Reshaping a minibinder against a Porticoccus heme oxygenase

The target, heme oxygenase from Porticoccus: MMSLPQATRMAPSTLLATLRDATRNEHTSLERHPLLHSLVSDQLVLQDYLGFLAALLAFYRQLEPQLERKLPVDCQREGYRYLSRSALLMADLDRLAGDLDTGQLPLLPLPDLSTADRVVGVLYVLEGATQGGRVIAPRVIRLLSECQLPRNKLPQNKLSQDEWALGGSDGVQYLQLFRHGEWQRLQRVLACVSRRSHSAGDVVAGATETFRCLGGYLDYYLAIKRY

The starting minibinder, 88 residues long: MSKSKLSKKDKKMFKEYDEYVDKGMKLIMKLAATKDPKEKEKIKKKLEKLREEVKNFESPVLKQGFFDLVDLADDIDDDDDDFFLFLF

Structure prediction before any mutation:
């Protein structure tokens, strides 16, 4: 049976399910990427984490200028704010490895941002990826603790949480972005798109391309690390 | 960054933390992959028990990292595909 065309409007709850189903292969492939897999293993070394940060920095530095200019009006309407990942990644790399070369940017494909719905699909992947910080951070925090990061480092941690007053955010600012809660606001953006769009096609394309492009950046940085 | 020189006590602490993270990770991954609401509740109960075991862990920084991981259980909903675990 051939796939059904998506010519009709979708109920709000079905767009998110459609996205998940349509991107399952790309998502599974990315999860198996050696750099990402190492981040949740007990064999994680600092070089792997730095490679991960460098790959993401290259991706976000090149994507974000166009992405931020092309945010659909739905984002503002629903209170969604895109928070820069490249600034956090740069701060993390500067803190952990001031001599790591992050200035040479590969010319790798980026997602096509030509429609608002494509941009929403891109944001779906970026916000989903941000939730991964909860899974990755425990191993990375353990690693950084072993590397003898000063326990009284500044910046100021969340003082209402006594545990974080001991300097737990150094080198993990990107991984802790999940604390800002933008995923829920993106769900409202997706509901808006579902009400106004005749098809999930562009949203799916944006999401699919984002998984694939991220994979390309991870592949590049994995290869040069091993060279 | 200087390499850490770990005391015997610190090595034991990190090993215990690693064991808790392994258990929590396994349960979270299983929870994310499970659709049966009854099985989901069993997994959530195991996570709550694990949270109680870690409550007195001596390192506040490591303990918070563990709690951030297992608190994902509160956001995972099998009726809603909006929260899906991306490992990046």

The site is mostly helical. The binder's first and third helices lie across the target's Val135 and Pro138, pairing aspartates with its Arg134, Arg139, Arg142 and Arg179. The binder's hydrophobic tail reaches a pocket lined by the target's His27, Tyr124, Val125, Gly128, Ala129 and Phe211.

All structures and binding effects here are model predictions, and experiments might show otherwise. Each variant is compared with the parent, the best design so far, and edits carry forward only when it becomes the new parent.

What happens with isoleucine in place of Phe88, which rests against the target's Leu30, Ala129 and Leu214? The edit is predicted to be neutral. Isoleucine meets the target's Leu36 and Phe52 instead, apparently trading one hydrophobic patch for another.

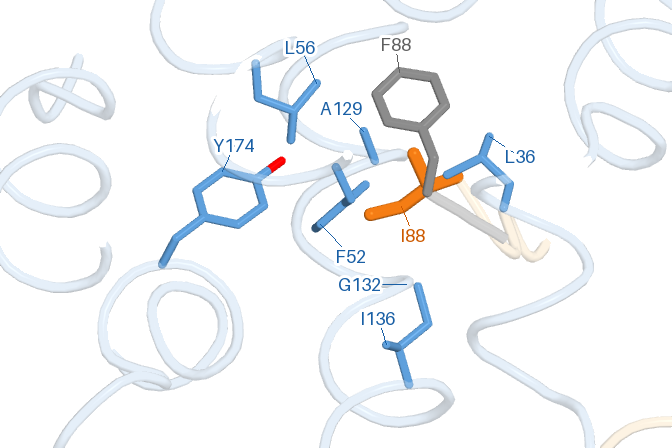
Isoleucine in place of Phe88 near the target's Leu36, Phe52 and Ala129, with the old side chain gray, the new one orange and target residues blue. Here and below, any dashes link polar atoms that lie close in one sampled model; the text follows the consensus of the predictions, so the two can differ.

What about glutamate in place of both Asp18 and Asp81, asparagine in place of Gln64 and leucine in place of Phe84? Asp18 forms salt bridges with the target's Arg139 and Arg142, Asp81 pairs with its Arg20, Gln64 grazes its Arg179, and Phe84 lies against its Arg20 and His27. Computed binding goes down sharply. The binder cannot be placed reliably, so contacts cannot show which edit is responsible.

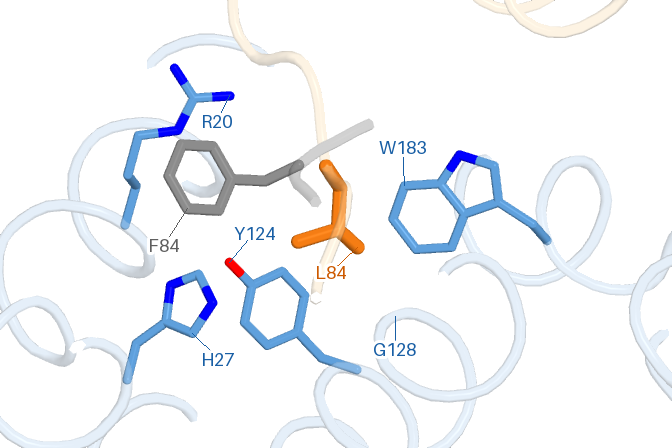
Leucine in place of Phe84, with the target's Arg20, His27 and Tyr124.

How does the binder fare with lysine in place of Ser4, glycine in place of both Asp80 and Phe84, and methionine in place of Phe86? Ser4 has no stable partner, Asp80 brushes the target's Arg20 and Gln187, Phe84 meets its Arg20 and His27, and Phe86 occupies the pocket. The combination is predicted to be neutral. Lys4, Gly84 and Met86 make only glancing contacts, and Gly80 none that persists. The contacts do not explain why losing so much packing is tolerated.

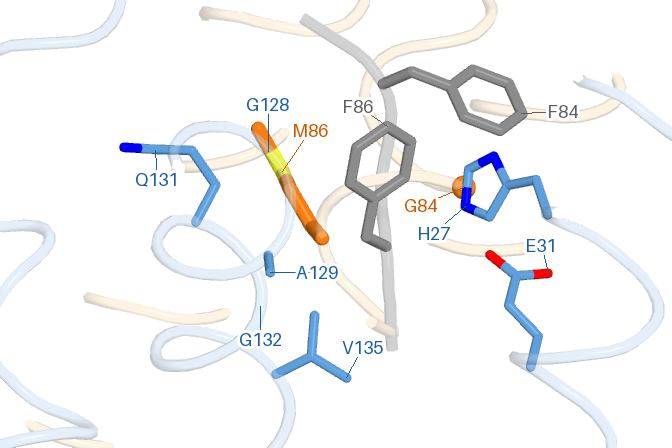
Methionine in place of Phe86 and glycine in place of Phe84, with the target's His27, Glu31, Gly128 and Gly132.

What does proline do in place of Leu72, a third-helix residue leaning on the target's Arg134? It is predicted to be strongly deleterious. The binder shifts, Pro72 has no lasting contact, and Asp18 loses its salt bridge to the target's Arg139. Proline lacks a backbone amide hydrogen and probably distorts the helix.

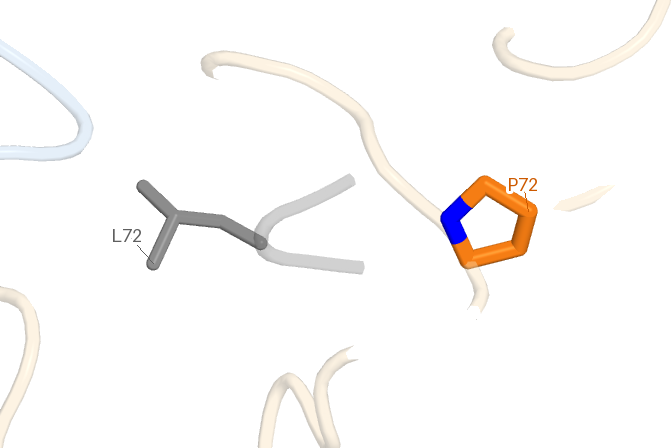
Proline in place of Leu72, with the old binder laid onto the new pose.

What comes of valine in place of Phe84, beside the target's Arg20 and His27? The modelled interface improves, and this variant becomes the parent. Valine contacts the target's Tyr124 and Trp183, Leu85 reaches its Gln131 and Gly132, and Phe86 forms a backbone hydrogen bond with its Gly128. The compact, branched side chain may help the neighbouring tail residues settle.

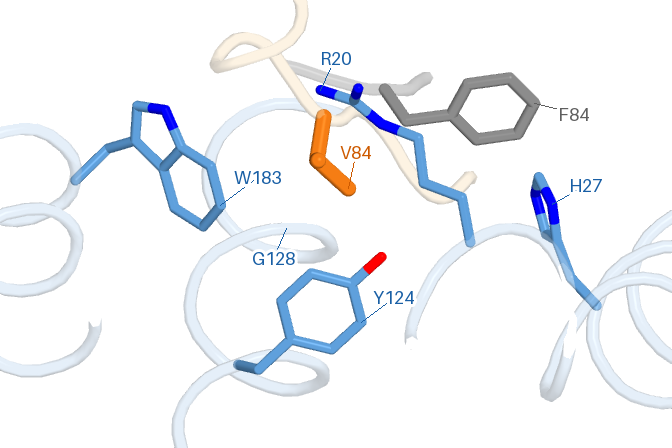
Valine in place of Phe84, with the target's Arg20, His27, Tyr124 and Trp183.

How does the first helix respond to glutamine in place of Met25, which touches the target's Val135 and Arg139? The predicted effect is positive, and the edit is kept. Glutamine rests on the target's Val40 and hydrogen bonds to the backbone of its Val135. An amide of about methionine's length probably preserves packing while satisfying a polar group.

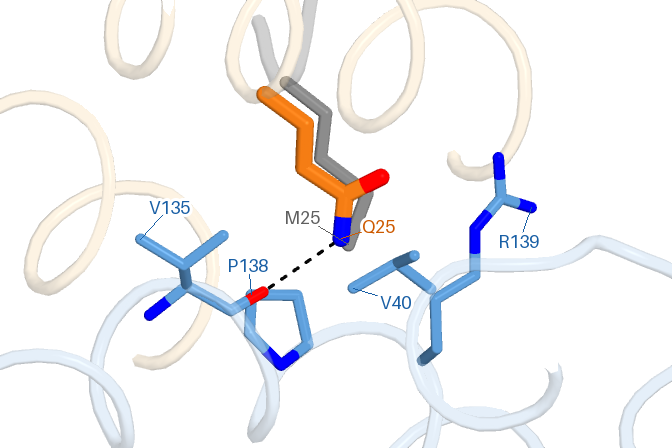
Glutamine in place of Met25, with the target's Val40, Val135 and Arg139.

What follows from leucine in place of Met1, which touches the target's Cys147? Computed binding stays about level, so the parent stands. Leucine adds contacts with the target's Leu46, Leu96 and Leu149, but extra packing at a probably mobile chain end may be worth little alone.

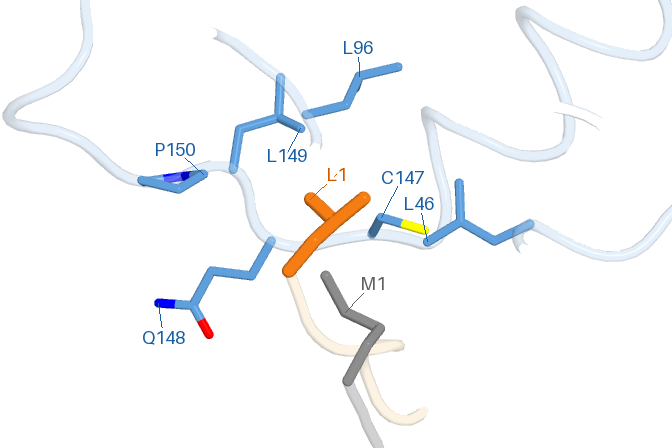
Leucine in place of Met1 near the target's Leu46, Leu96, Cys147 and Leu149, with the old binder laid onto the new pose.

And lysine in place of Ser2, which has no regular partner on the target? This is predicted to be neutral. Lys2 makes a backbone hydrogen bond with the target's Gln148, an interaction that does not use the new charge.

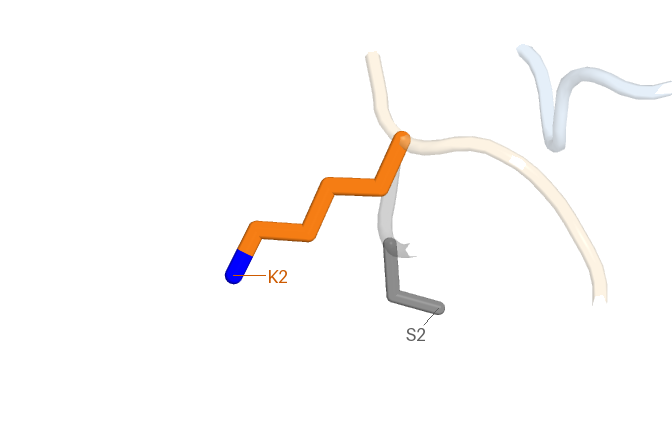
Lysine in place of Ser2, with the old binder laid onto the new pose.

What is the effect of histidine in place of Phe83, which contacts the target's Gln131 and hydrogen bonds through its backbone to the target's Arg20? The modelled interface deteriorates. Histidine meets the target's Leu16 instead, while Asp81 loses a hydrogen bond to the target's Arg20 and Val84 leaves its Tyr124. The more polar ring seems to unsettle this stretch of tail.

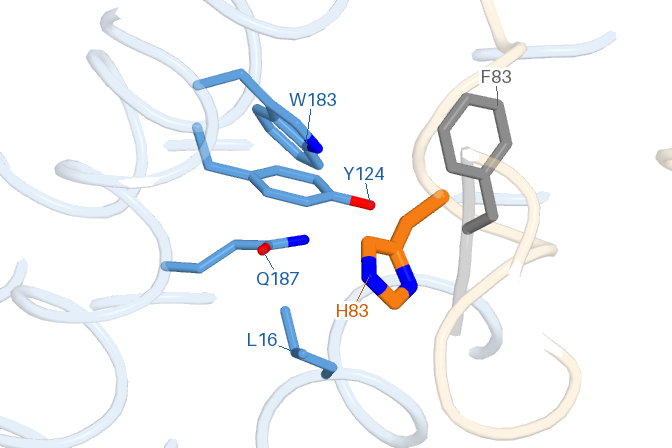
Histidine in place of Phe83 near the target's Leu16, Tyr124 and Trp183, with the old binder laid onto the new pose.

What about threonine in place of Asp18, now salt-bridged to the target's Arg142? The predicted effect is negative. Threonine only skims the target's Asp42, Arg139 and Arg142, and the binder's Asp22 ends up near the like-charged Asp42. Both the lost ion pair and the new repulsion plausibly contribute.

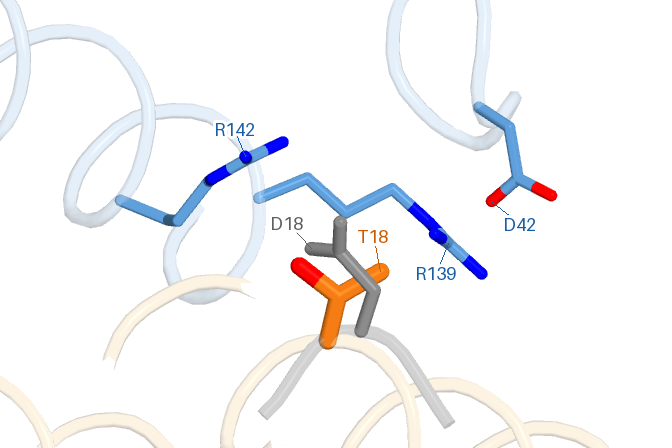
Threonine in place of Asp18, with the target's Asp42, Arg139 and Arg142.

What happens with leucine in place of Met1, arginine in place of Ser4, alanine in place of Gly65 and methionine in place of Phe86? Met1 touches the target's Cys147, Ser4 grazes its Glu146, Gly65 brushes its Pro138 and Ile141, and Phe86 sits in the pocket. Computed binding goes up, and all four edits enter the parent. Leu1 nestles among the target's Leu46, Leu96, Leu149 and Pro150, and Arg4 hydrogen bonds to the target's backbone at Ser145 and Glu146. Met86 keeps the pocket packing but loses the backbone bond to the target's Gly128. Ala65 gains no contacts, though it may steady its helix. Leu1 alone is predicted to be neutral, and no single edit can take the credit.

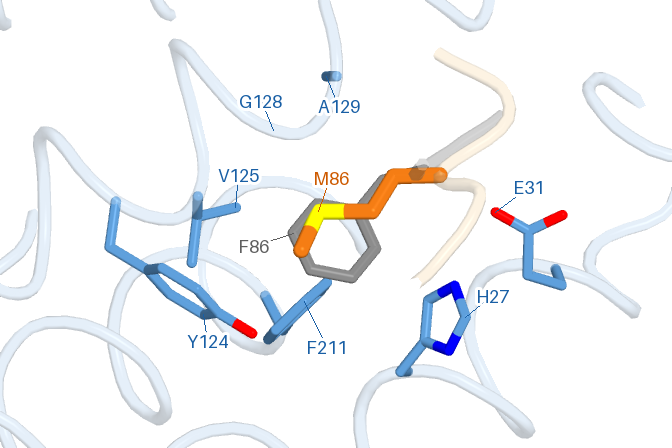
Methionine in place of Phe86, with the target's His27, Tyr124, Val125 and Phe211.

How does a variant fare with serine in place of Arg4, leucine in place of Phe14, glutamate in place of Asp71 and phenylalanine in place of Val84? Arg4 and Phe14 both engage the target's Ser145 and Glu146, Phe14 also covers its Arg142, Asp71 grazes its Arg134, and Val84 now lies against its Arg20 and His27. The set is predicted to be deleterious. Ser4 still bonds to the target's Glu146 but loses Ser145, Leu14 retains only the target's Arg142, and Glu71 gains nothing. Phe84 enters the pocket as Met86 loses the target's Tyr124. Thinner packing and competition for the pocket are both possible causes.

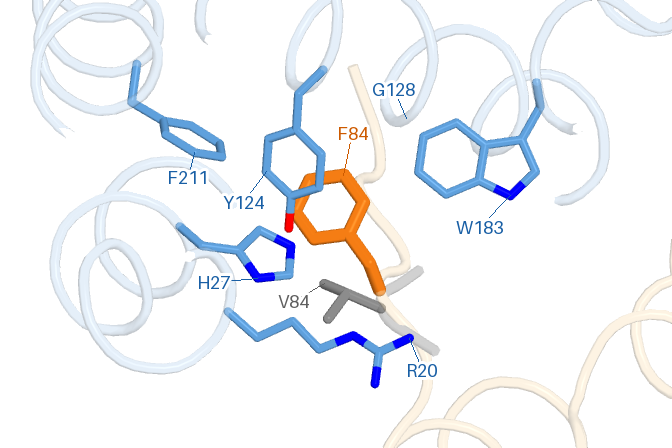
Phenylalanine in place of Val84, with the target's Tyr124, Gly128, Trp183 and Phe211.

What comes of methionine in place of both Leu1 and Gln25, with serine in place of both Arg4 and Ala32? Leu1 sits in the target's leucine patch, Arg4 holds its Ser145 and Glu146, Gln25 hydrogen bonds to its Val135 and Arg139, and Ala32 has no stable partner. Computed binding goes down. Met1 comes away, Ser4 moves to the target's Pro150, Met25 packs without hydrogen bonding, and Ser32 brushes the target's Arg20. Losing Gln25 probably contributes, given its earlier effect alone, and the looser N-terminus may add to the cost.

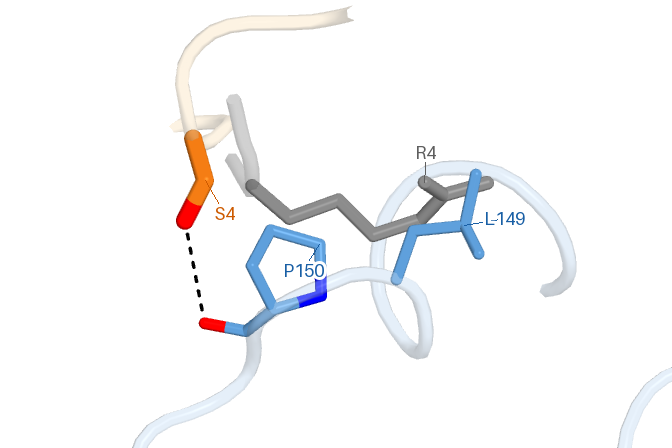
Serine in place of Arg4 near the target's Leu149 and Pro150, with the old binder laid onto the new pose.

What about leucine in place of both Tyr17 and Val84, glutamate in place of Leu72 and threonine in place of Met86? Tyr17 hydrogen bonds to the target's Pro138 backbone and touches its Arg142, Leu72 meets its Gln131 and Arg134, Val84 meets its Arg20 and His27, and Met86 fills the pocket. The predicted effect is strongly negative, and no dependable bound arrangement emerges. Disturbing both helices and the tail may remove too much support at once.

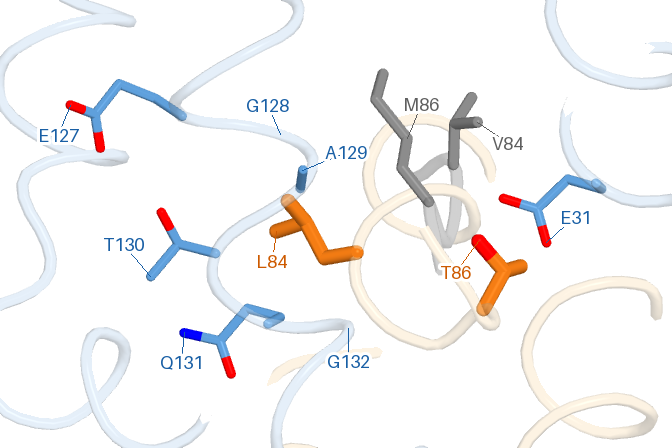
Threonine in place of Met86 and leucine in place of Val84 near the target's Gly128, Ala129 and Gln131, with the variant laid onto the parent's pose.

What follows from methionine in place of Gln25, isoleucine in place of Val61, glutamine in place of Ala65 and glutamate in place of Asp71? Gln25 bonds to the target's Val135 and Arg139, while Val61 lightly touches its Ile141 and Leu166, Ala65 its Pro138 and Ile141, and Asp71 its Arg134. The modelled interface deteriorates greatly. Ile61 presses on the target's Leu166 and Gln65 on its Ile141, and Glu71 forms a salt bridge with its Arg134. However, the hydrogen bonds at position 25 vanish, and Arg4, Leu6 and Phe14 lose their packing against the target's Glu146. Added bulk on the third helix may gain local contacts at the expense of the overall fit.

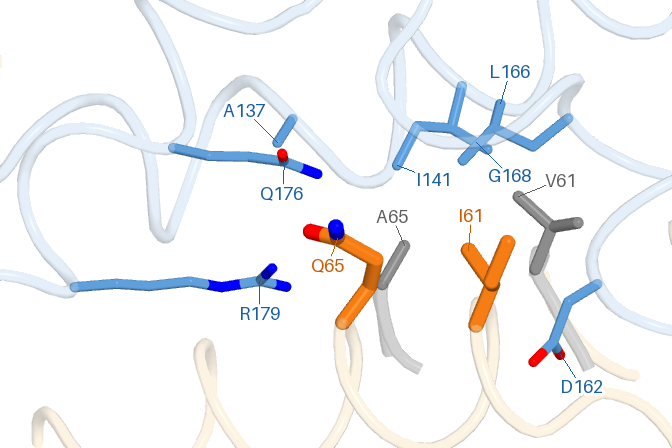
Isoleucine in place of Val61 and glutamine in place of Ala65, with the target's Ile141 and Leu166.

The best design carries Leu1, Arg4, Gln25, Ala65, Val84 and Met86, and is a far better predicted binder than the start.

Its sequence: LSKRKLSKKDKKMFKEYDEYVDKGQKLIMKLAATKDPKEKEKIKKKLEKLREEVKNFESPVLKQAFFDLVDLADDIDDDDDDFVLMLF

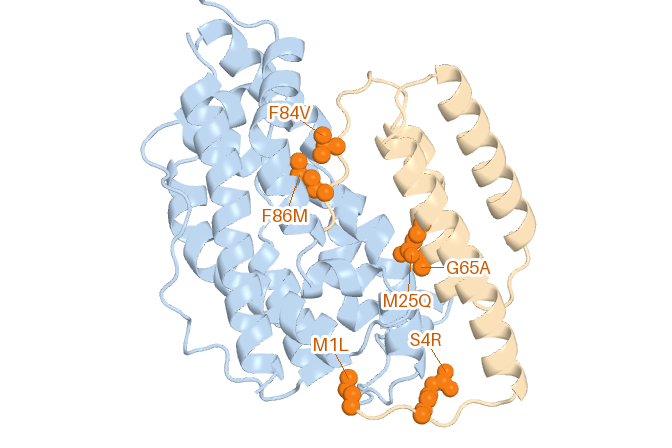
The final complex, with the target pale blue, the binder pale orange and side chains that differ from the start as orange spheres.

The predictions favor a binder that meets the target's arginines with acidic side chains, as Asp18, Asp22, Asp68 and Asp75 do, with the most direct evidence at position 18. Around them, the favored design packs aromatic Phe14 and Tyr17 and aliphatic Leu72 against the target, and offers an amide at position 25 to the backbone of the target's Val135. In the tail, the predictions prefer phenylalanine to histidine at 83 and valine to phenylalanine at 84, and accommodate phenylalanine or methionine at 86 and phenylalanine or isoleucine at 88. Leu1, Arg4, Ala65 and Met86 are supported only as a group. The models argue against proline in the third helix and against removing the charge at 18, and, less certainly, against added bulk at 61 and 65. Extra contacts alone do not ensure better predicted binding.